# Swapping residues in a minibinder against a peptidase C39-like protein

Target, a peptidase C39-like domain-containing protein from Actinomycetes: MACLQSLLHGWTDIRLPMRELLSLALERGCYVVEPQGKVRGLIYRPFMAWVSSHFGFACQLVENTPIQESARAVRPGQALIASVSPEIRDPGTREPRRGGHLVLVHEAHGGTVRFHNPSGYSHNADSASLPMHVFERFHAGRGILVSAPP

Starting minibinder: MDELFDKMEEFFDKYAPGGLDEFKKFLKENGFSKSEMKDLFTLYQMEFFDEYSDDDEDFFDEFIDFI

Backbone model:
Amino acid sequence: MACLQSLLHGWTDIRLPMRELLSLALERGCYVVEPQGKVRGLIYRPFMAWVSSHFGFACQLVENTPIQESARAVRPGQALIASVSPEIRDPGTREPRRGGHLVLVHEAHGGTVRFHNPSGYSHNADSASLPMHVFERFHAGRGILVSAPP
Amino acid sequence: MDELFDKMEEFFDKYAPGGLDEFKKFLKENGFSKSEMKDLFTLYQMEFFDEYSDDDEDFFDEFIDFI
Repeated sequence: MACLQSLLHGWTDIRLPMRELLSLALERGCYVVEPQGKVRGLIYRPFMAWVSSHFGFACQLVENTPIQESARAVRPGQALIASVSPEIRDPGTREPRRGGHLVLVHEAHGGTVRFHNPSGYSHNADSASLPMHVFERFHAGRGILVSAPP
Repeated sequence: MDELFDKMEEFFDKYAPGGLDEFKKFLKENGFSKSEMKDLFTLYQMEFFDEYSDDDEDFFDEFIDFI
């Protein structure tokens, strides 16, 4: 939800607190809380459907695609919500896992990826920056390409 | 419930993206009740995973053993 909040902040006048975004996401089936308290999600297709219908963003599911290819679509008004390992905060991590955490890639050129890691609820103040070959070590090859309304 | 959202914001400011070990440390430092820890863990899970995460069952079991 932090990635969506950042997009709303940058692309719209809509300002929703994280609590409200999480409540709406639960209503739309983007997360499922199981009886034991285990949470499944973010679930991509309900999320894409909700974001498209409610905020007018175009969403495209990305699967089995390296960051170097997906990054070609990142430009003003187009961003990538990418699944990466939380270990990406320490880029020197030996044998990192791939995926499971969502970051917002907002700029990708010159062999470099710039992204918001949703730590500290920073809306656009802090961008992490990594070479694409480093980012790829943590990258699951999946995510959602989001486009601002025309 | 607003108080728990504020506590999760505090966690992400200090440790994020924090793993389960950092989250357990945060819970111990703040002395939350078992009910509060379960609510915070729900919010934690919603921030860290997508539907294709491979380790979510082991991660959930580890947390249940912790509380």

The target site spans a helix bearing Arg19 and Leu22, the strand and loops around Val39, and loops bearing Gly100 and Tyr121. All structures and binding changes here come from computation, not measurement. Each mutant is compared with the incumbent, the best design so far.

## P17D + T42I + D56S

Q: Binder Pro17 rests against target Arg89, His101 and Asn117, Thr42 grazes target Val33, Gly37 and Val39, and Asp56 pairs with target Lys38. What do these swaps do?

A: The modelled interface improves, and this mutant becomes the incumbent. Asp17 makes a backbone hydrogen bond with target Arg89, while Ser56 gives up the salt bridge. Ile42 packs where threonine only grazed, plausibly suiting the nonpolar valines.

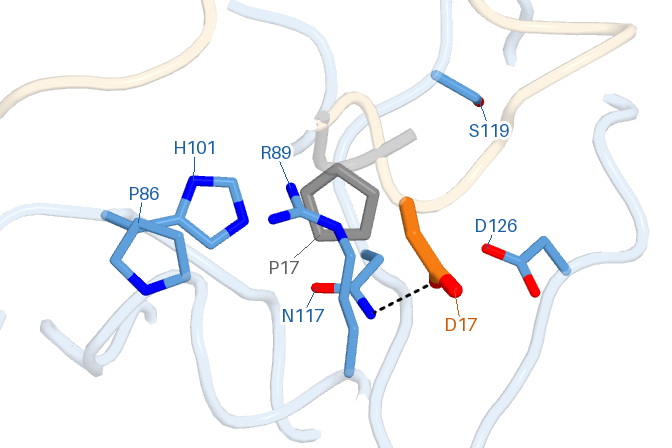
P17D near target Arg89 and His101, with the old side chain gray, the new one orange and target residues blue. Dashes in these pictures mark polar contacts in a single prediction; the discussion ignores those that don't recur across predictions.

## Q45L + F48Y + E51D

Q: Binder Gln45 hydrogen-bonds to the target backbone at Gly37 and Val39, Phe48 contacts target His101, and Glu51 binds along target Leu42 to Tyr44. How does this mutant fare?

A: Computed binding drops sharply, and no reliable pose emerges. Leucine cannot make glutamine's side-chain hydrogen bonds, which may contribute.

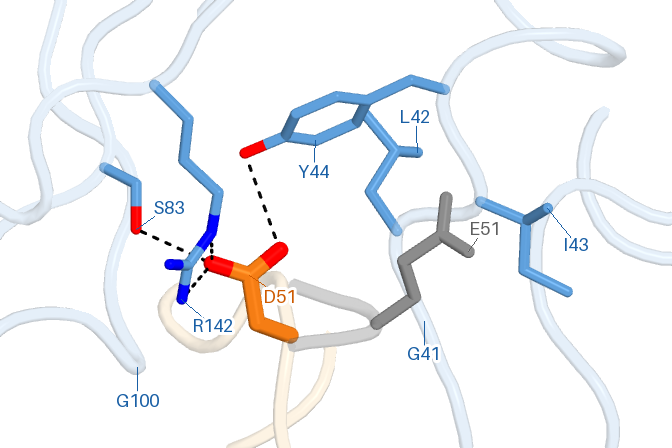
E51D near target Leu42, Tyr44 and Arg142.

## D17Y + M46L + Y52Q

Q: Binder Asp17 meets target Arg89, Met46 nestles among target Leu22, Leu26, Tyr31 and Val39, and Tyr52 touches target Arg142. What follows?

A: The modelled interface deteriorates, and the binder's placement is uncertain. Branched leucine may fit that nonpolar patch less well than flexible methionine.

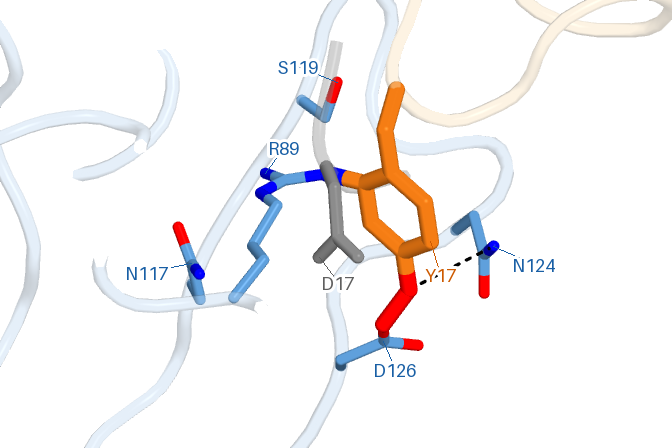
D17Y near target Arg89 and Asn117.

## D13E + A16P + F60Y

Q: Binder Asp13 has no steady partner, Ala16 brushes target Asp126, and Phe60 covers target Gln36 to Lys38. What changes?

A: Computed binding goes down. Glu13 skims target Ser122 and His123, Pro16 makes a backbone hydrogen bond with target Arg89, and Tyr60 bonds to target Gln36's backbone. These contacts do not explain the loss.

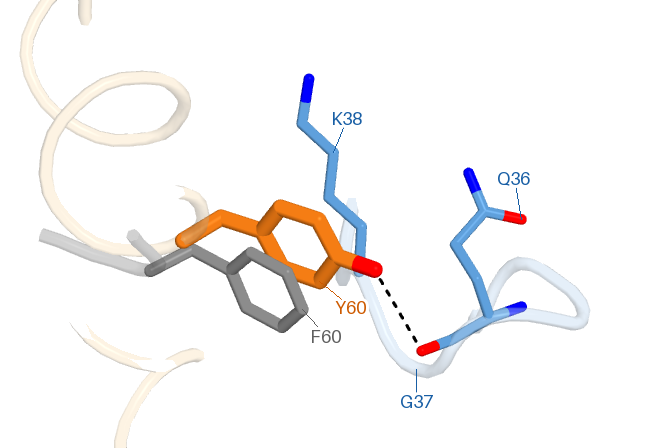
F60Y beside target Gln36, Gly37 and Lys38.

## F49L + D55V

Q: Binder Phe49 shares a backbone hydrogen bond with target Leu42, and Asp55 forms a salt bridge with target Arg97. What is predicted?

A: The pair is predicted to strengthen binding and is carried forward. Leu49 makes only light contact, while Val55 packs against target Pro86 and Arg97. The pose shifts, and binder Glu9 reaches target His123. Nonpolar packing or the repositioning may outweigh the lost salt bridge.

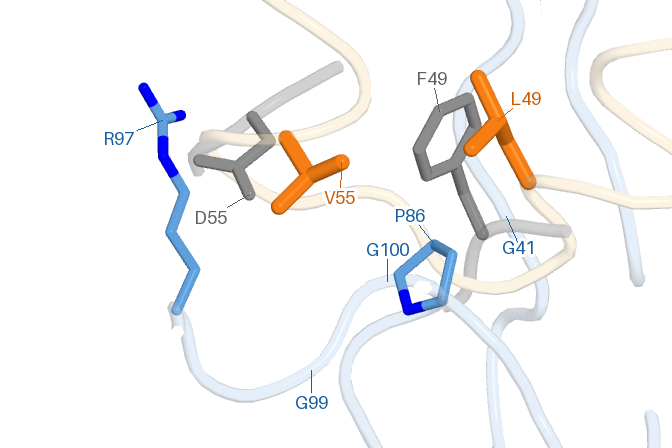
F49L + D55V near target Pro86, Arg97 and Gly100.

## E9L + D50N + F60I

Q: Binder Glu9 touches target Tyr121 and His123, Asp50 bonds to the target backbone at Leu42, Gly100 and Leu102, and Phe60 covers target Gln36 to Lys38. What happens?

A: The modelled interface deteriorates badly, leaving no trustworthy pose. Losing either acid could disrupt hydrogen bonding.

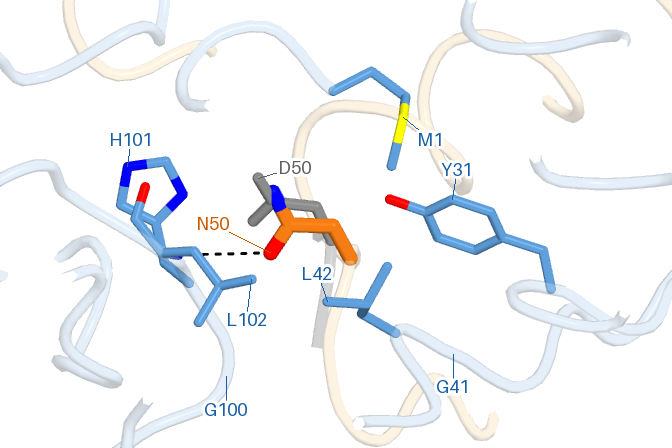
D50N near target Leu42, Gly100 and Leu102.

## F12Y + E51S

Q: Binder Phe12 lies on target Ser119 to Tyr121. Glu51 now hydrogen-bonds to target Tyr44 and Ser83 and pairs with Arg142. How do these swaps fare?

A: They are predicted to diminish binding greatly, and the pose is unresolved. Serine cannot replace that salt bridge in this arrangement, but the added hydroxyl at position 12 could also be responsible.

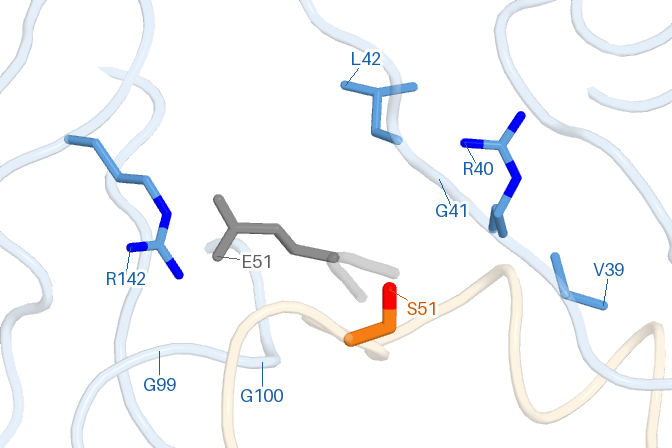
E51S, laid onto the incumbent's pose, near target Gly41, Leu42 and Arg142.

## I42L + E47Q + F60Y

Q: Binder Ile42 contacts target Val33, Gly37 and Val39, Glu47 meets target Leu22 and Tyr121, and Phe60 covers target Gln36 to Lys38. What results?

A: Computed binding falls steeply. All are conservative swaps, and without a dependable pose the cause stays unclear.

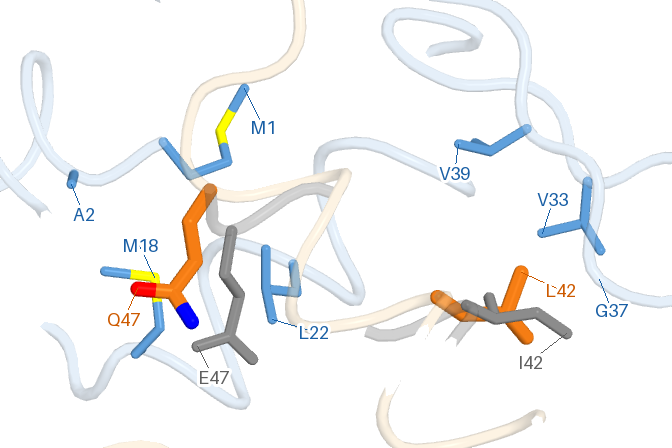
E47Q + I42L near target Leu22, Val33 and Val39.

## D2F + D50N + F60L

Q: Binder Asp2 touches target Arg19, Asp50 bonds to the target backbone around Gly100, and Phe60 covers target Gln36 to Lys38. What is the effect?

A: This mutant is predicted to weaken binding severely and finds no convincing placement. D50N and loss of the ring at position 60 recur, so both are suspects.

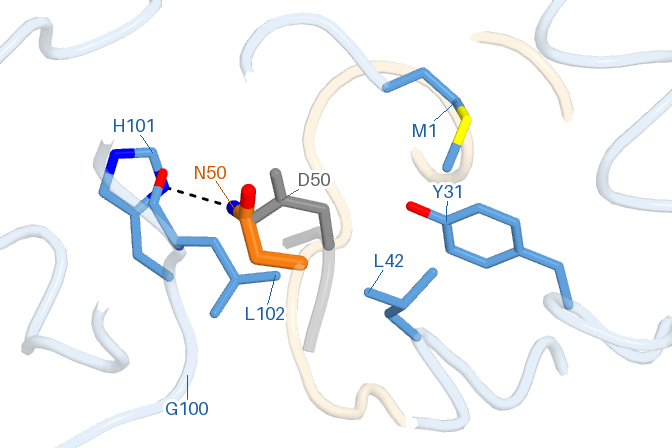
D50N near target Gly100, His101 and Leu102.

## E9R + A16L + D50Y

Q: Binder Glu9 hydrogen-bonds to target His123, Ala16's backbone to target Arg89 and Ser119, and Asp50 to the target backbone. What do larger residues do?

A: The modelled interface deteriorates heavily, with no settled pose. Crowding is plausible, as is a cost from reversing the charge at position 9.

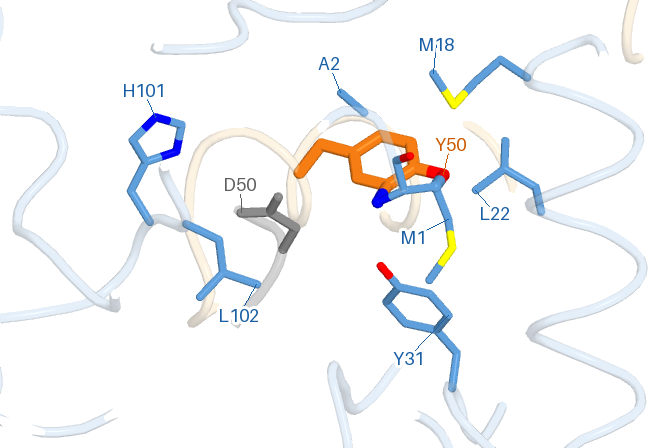
D50Y near target Tyr31, His101 and Leu102.

## A16L + E51Q + S53T

Q: Binder Ala16 meets target Arg89 and Ser119, Glu51 pairs with target Arg142, and Ser53 brushes target Gly99 and Gly100. How does this mutant compare?

A: Computed binding goes far down, and the pose is uncertain. Leu16 may be too bulky, or this arrangement may need the charge at position 51.

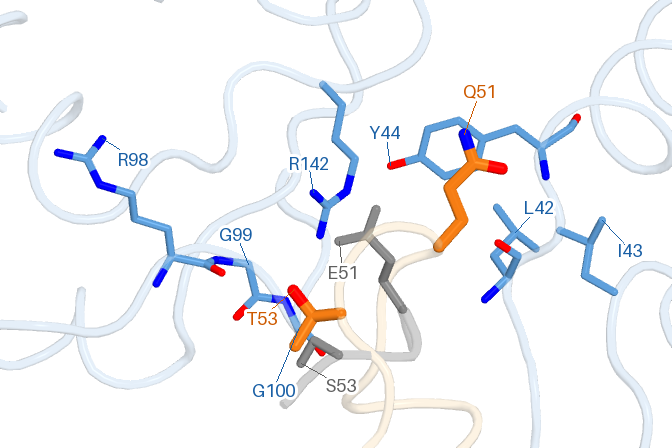
E51Q + S53T, laid onto the incumbent's pose, near target Tyr44, Gly100 and Arg142.

## Q45N + F48Y + Y52F

Q: Binder Gln45 bonds to target Gly37 and Val39, Phe48 contacts target Pro86 and His101, and Tyr52 lies along target Lys38, Arg40 and Gly41. What follows?

A: A large drop in binding is predicted, without a credible pose. Asparagine may be too short to reach the target backbone, though F48Y also accompanied the earlier Gln45 swap.

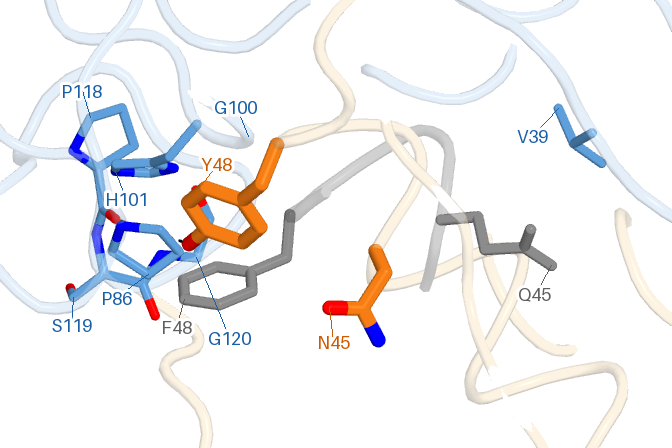
F48Y + Q45N near target Val39, Pro86 and His101.

## F12Y + D50P + E51P

Q: Binder Phe12 lies on target Ser119 to Tyr121, while Asp50 and Glu51 hydrogen-bond around target Gly100. What happens?

A: The modelled interface deteriorates drastically, and placement is unreliable. Proline lacks a backbone NH and restricts loop shape, which probably disrupts this network.

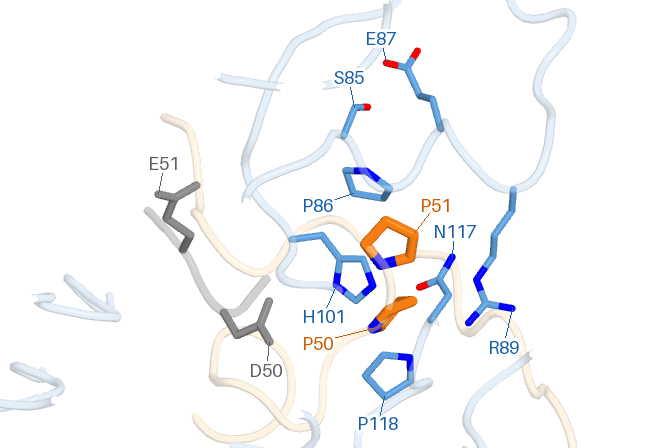
E51P + D50P, laid onto the incumbent's pose, near target Pro86, Arg89 and His101.

## F5Y + D13E + E51L

Q: Binder Phe5 contacts target Arg19 and Leu22, Asp13 now bonds to target His123 and Asn124, and Glu51 pairs with target Arg142. What is predicted?

A: Computed binding plunges, with no clear pose. Leucine may suit position 51's polar surroundings poorly, although the other swaps share suspicion.

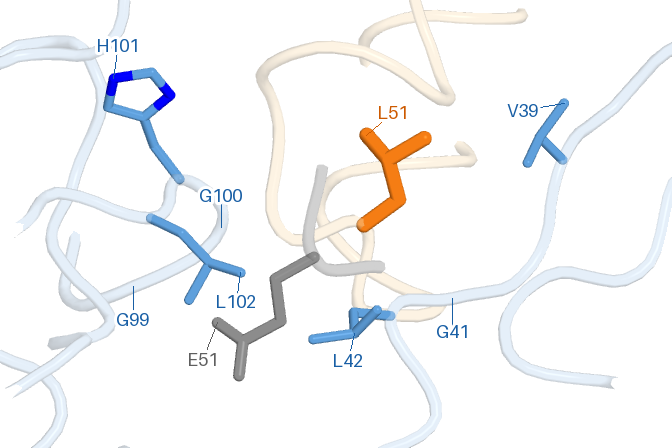
E51L near target Gly41, Leu42 and Gly100.

## E47L + Y52G + F60Y

Q: Binder Glu47 meets target Leu22 and Tyr121, Tyr52 lies along target Lys38, Arg40 and Gly41, and Phe60 covers target Gln36 to Lys38. What changes?

A: The swaps are predicted to boost binding, giving a new incumbent. Leu47 packs against target Met18, Leu22 and Gly120, a largely nonpolar patch that likely prefers it to an acid. Gly52 hardly touches the target but may free the loop, and binder Asp50 regains target Tyr44. Tyr60 bonds to target Gln36's backbone, though it also appeared in mutants that lost ground.

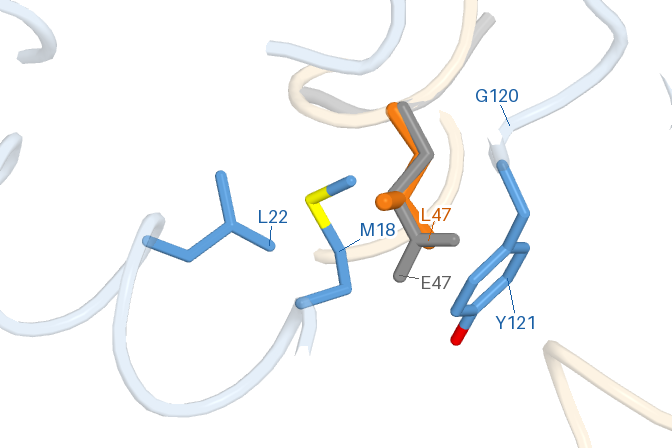
E47L near target Met18, Leu22, Gly120 and Tyr121.

## E51S

Q: In this incumbent, binder Glu51 touches target Arg40, hydrogen-bonds to target Gly41 and makes a backbone bond with target Arg142. What does serine do?

A: Computed binding goes up, and the swap is kept. Ser51 retains those bonds, and binder Asp50 gains one to target Leu42's backbone. Glu51 had already lost its salt bridge, so a small polar residue may now suffice. The earlier E51S mutant had a different loop arrangement and also carried F12Y.

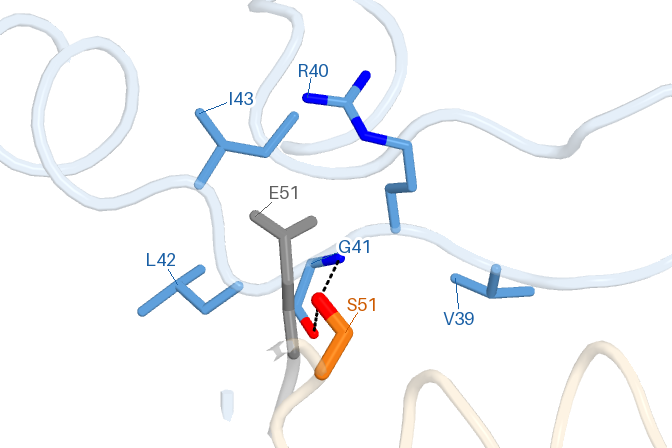
E51S beside target Arg40, Gly41 and Leu42.

## What the target wants

The best design carries P17D + T42I + E47L + F49L + E51S + Y52G + D55V + D56S + F60Y. Its predicted binding far exceeds the start's, and its interface is confidently modelled.

Final sequence: MDELFDKMEEFFDKYADGGLDEFKKFLKENGFSKSEMKDLFILYQMLFLDSGSDVSEDFYDEFIDFI

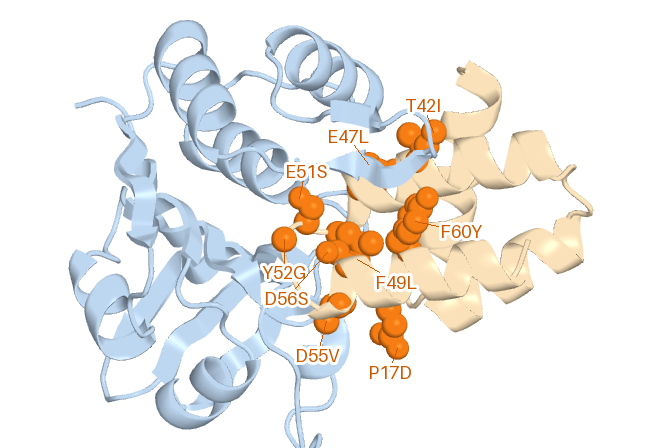
The final complex, with the target pale blue, the binder pale orange and changed side chains as orange spheres.

Only E51S was tested alone, so most preferences are inferences. The predictions favor nonpolar binder side chains at 42, 46 and 47, against target Val39, Leu22 and their neighbors, and at 55, against target Pro86. They also favor phenylalanine at 5, 12 and 48, and an aromatic ring at 60.

Among polar binder residues, they favor Gln45 for bonding to the target backbone and Asp50 for engaging target Tyr44, Ser83 and Arg142, with small residues at 51 and 52 in the final loop. Binder acids at 2, 6, 17, 57 and 58 complement target Arg19, Arg89, Lys38 and Arg97.

The predictions discourage replacing binder Glu9, Gln45 or Asp50, enlarging Ala16, or turning Phe5, Phe12 or Phe48 into tyrosine, since every mutant containing such a swap lost computed binding.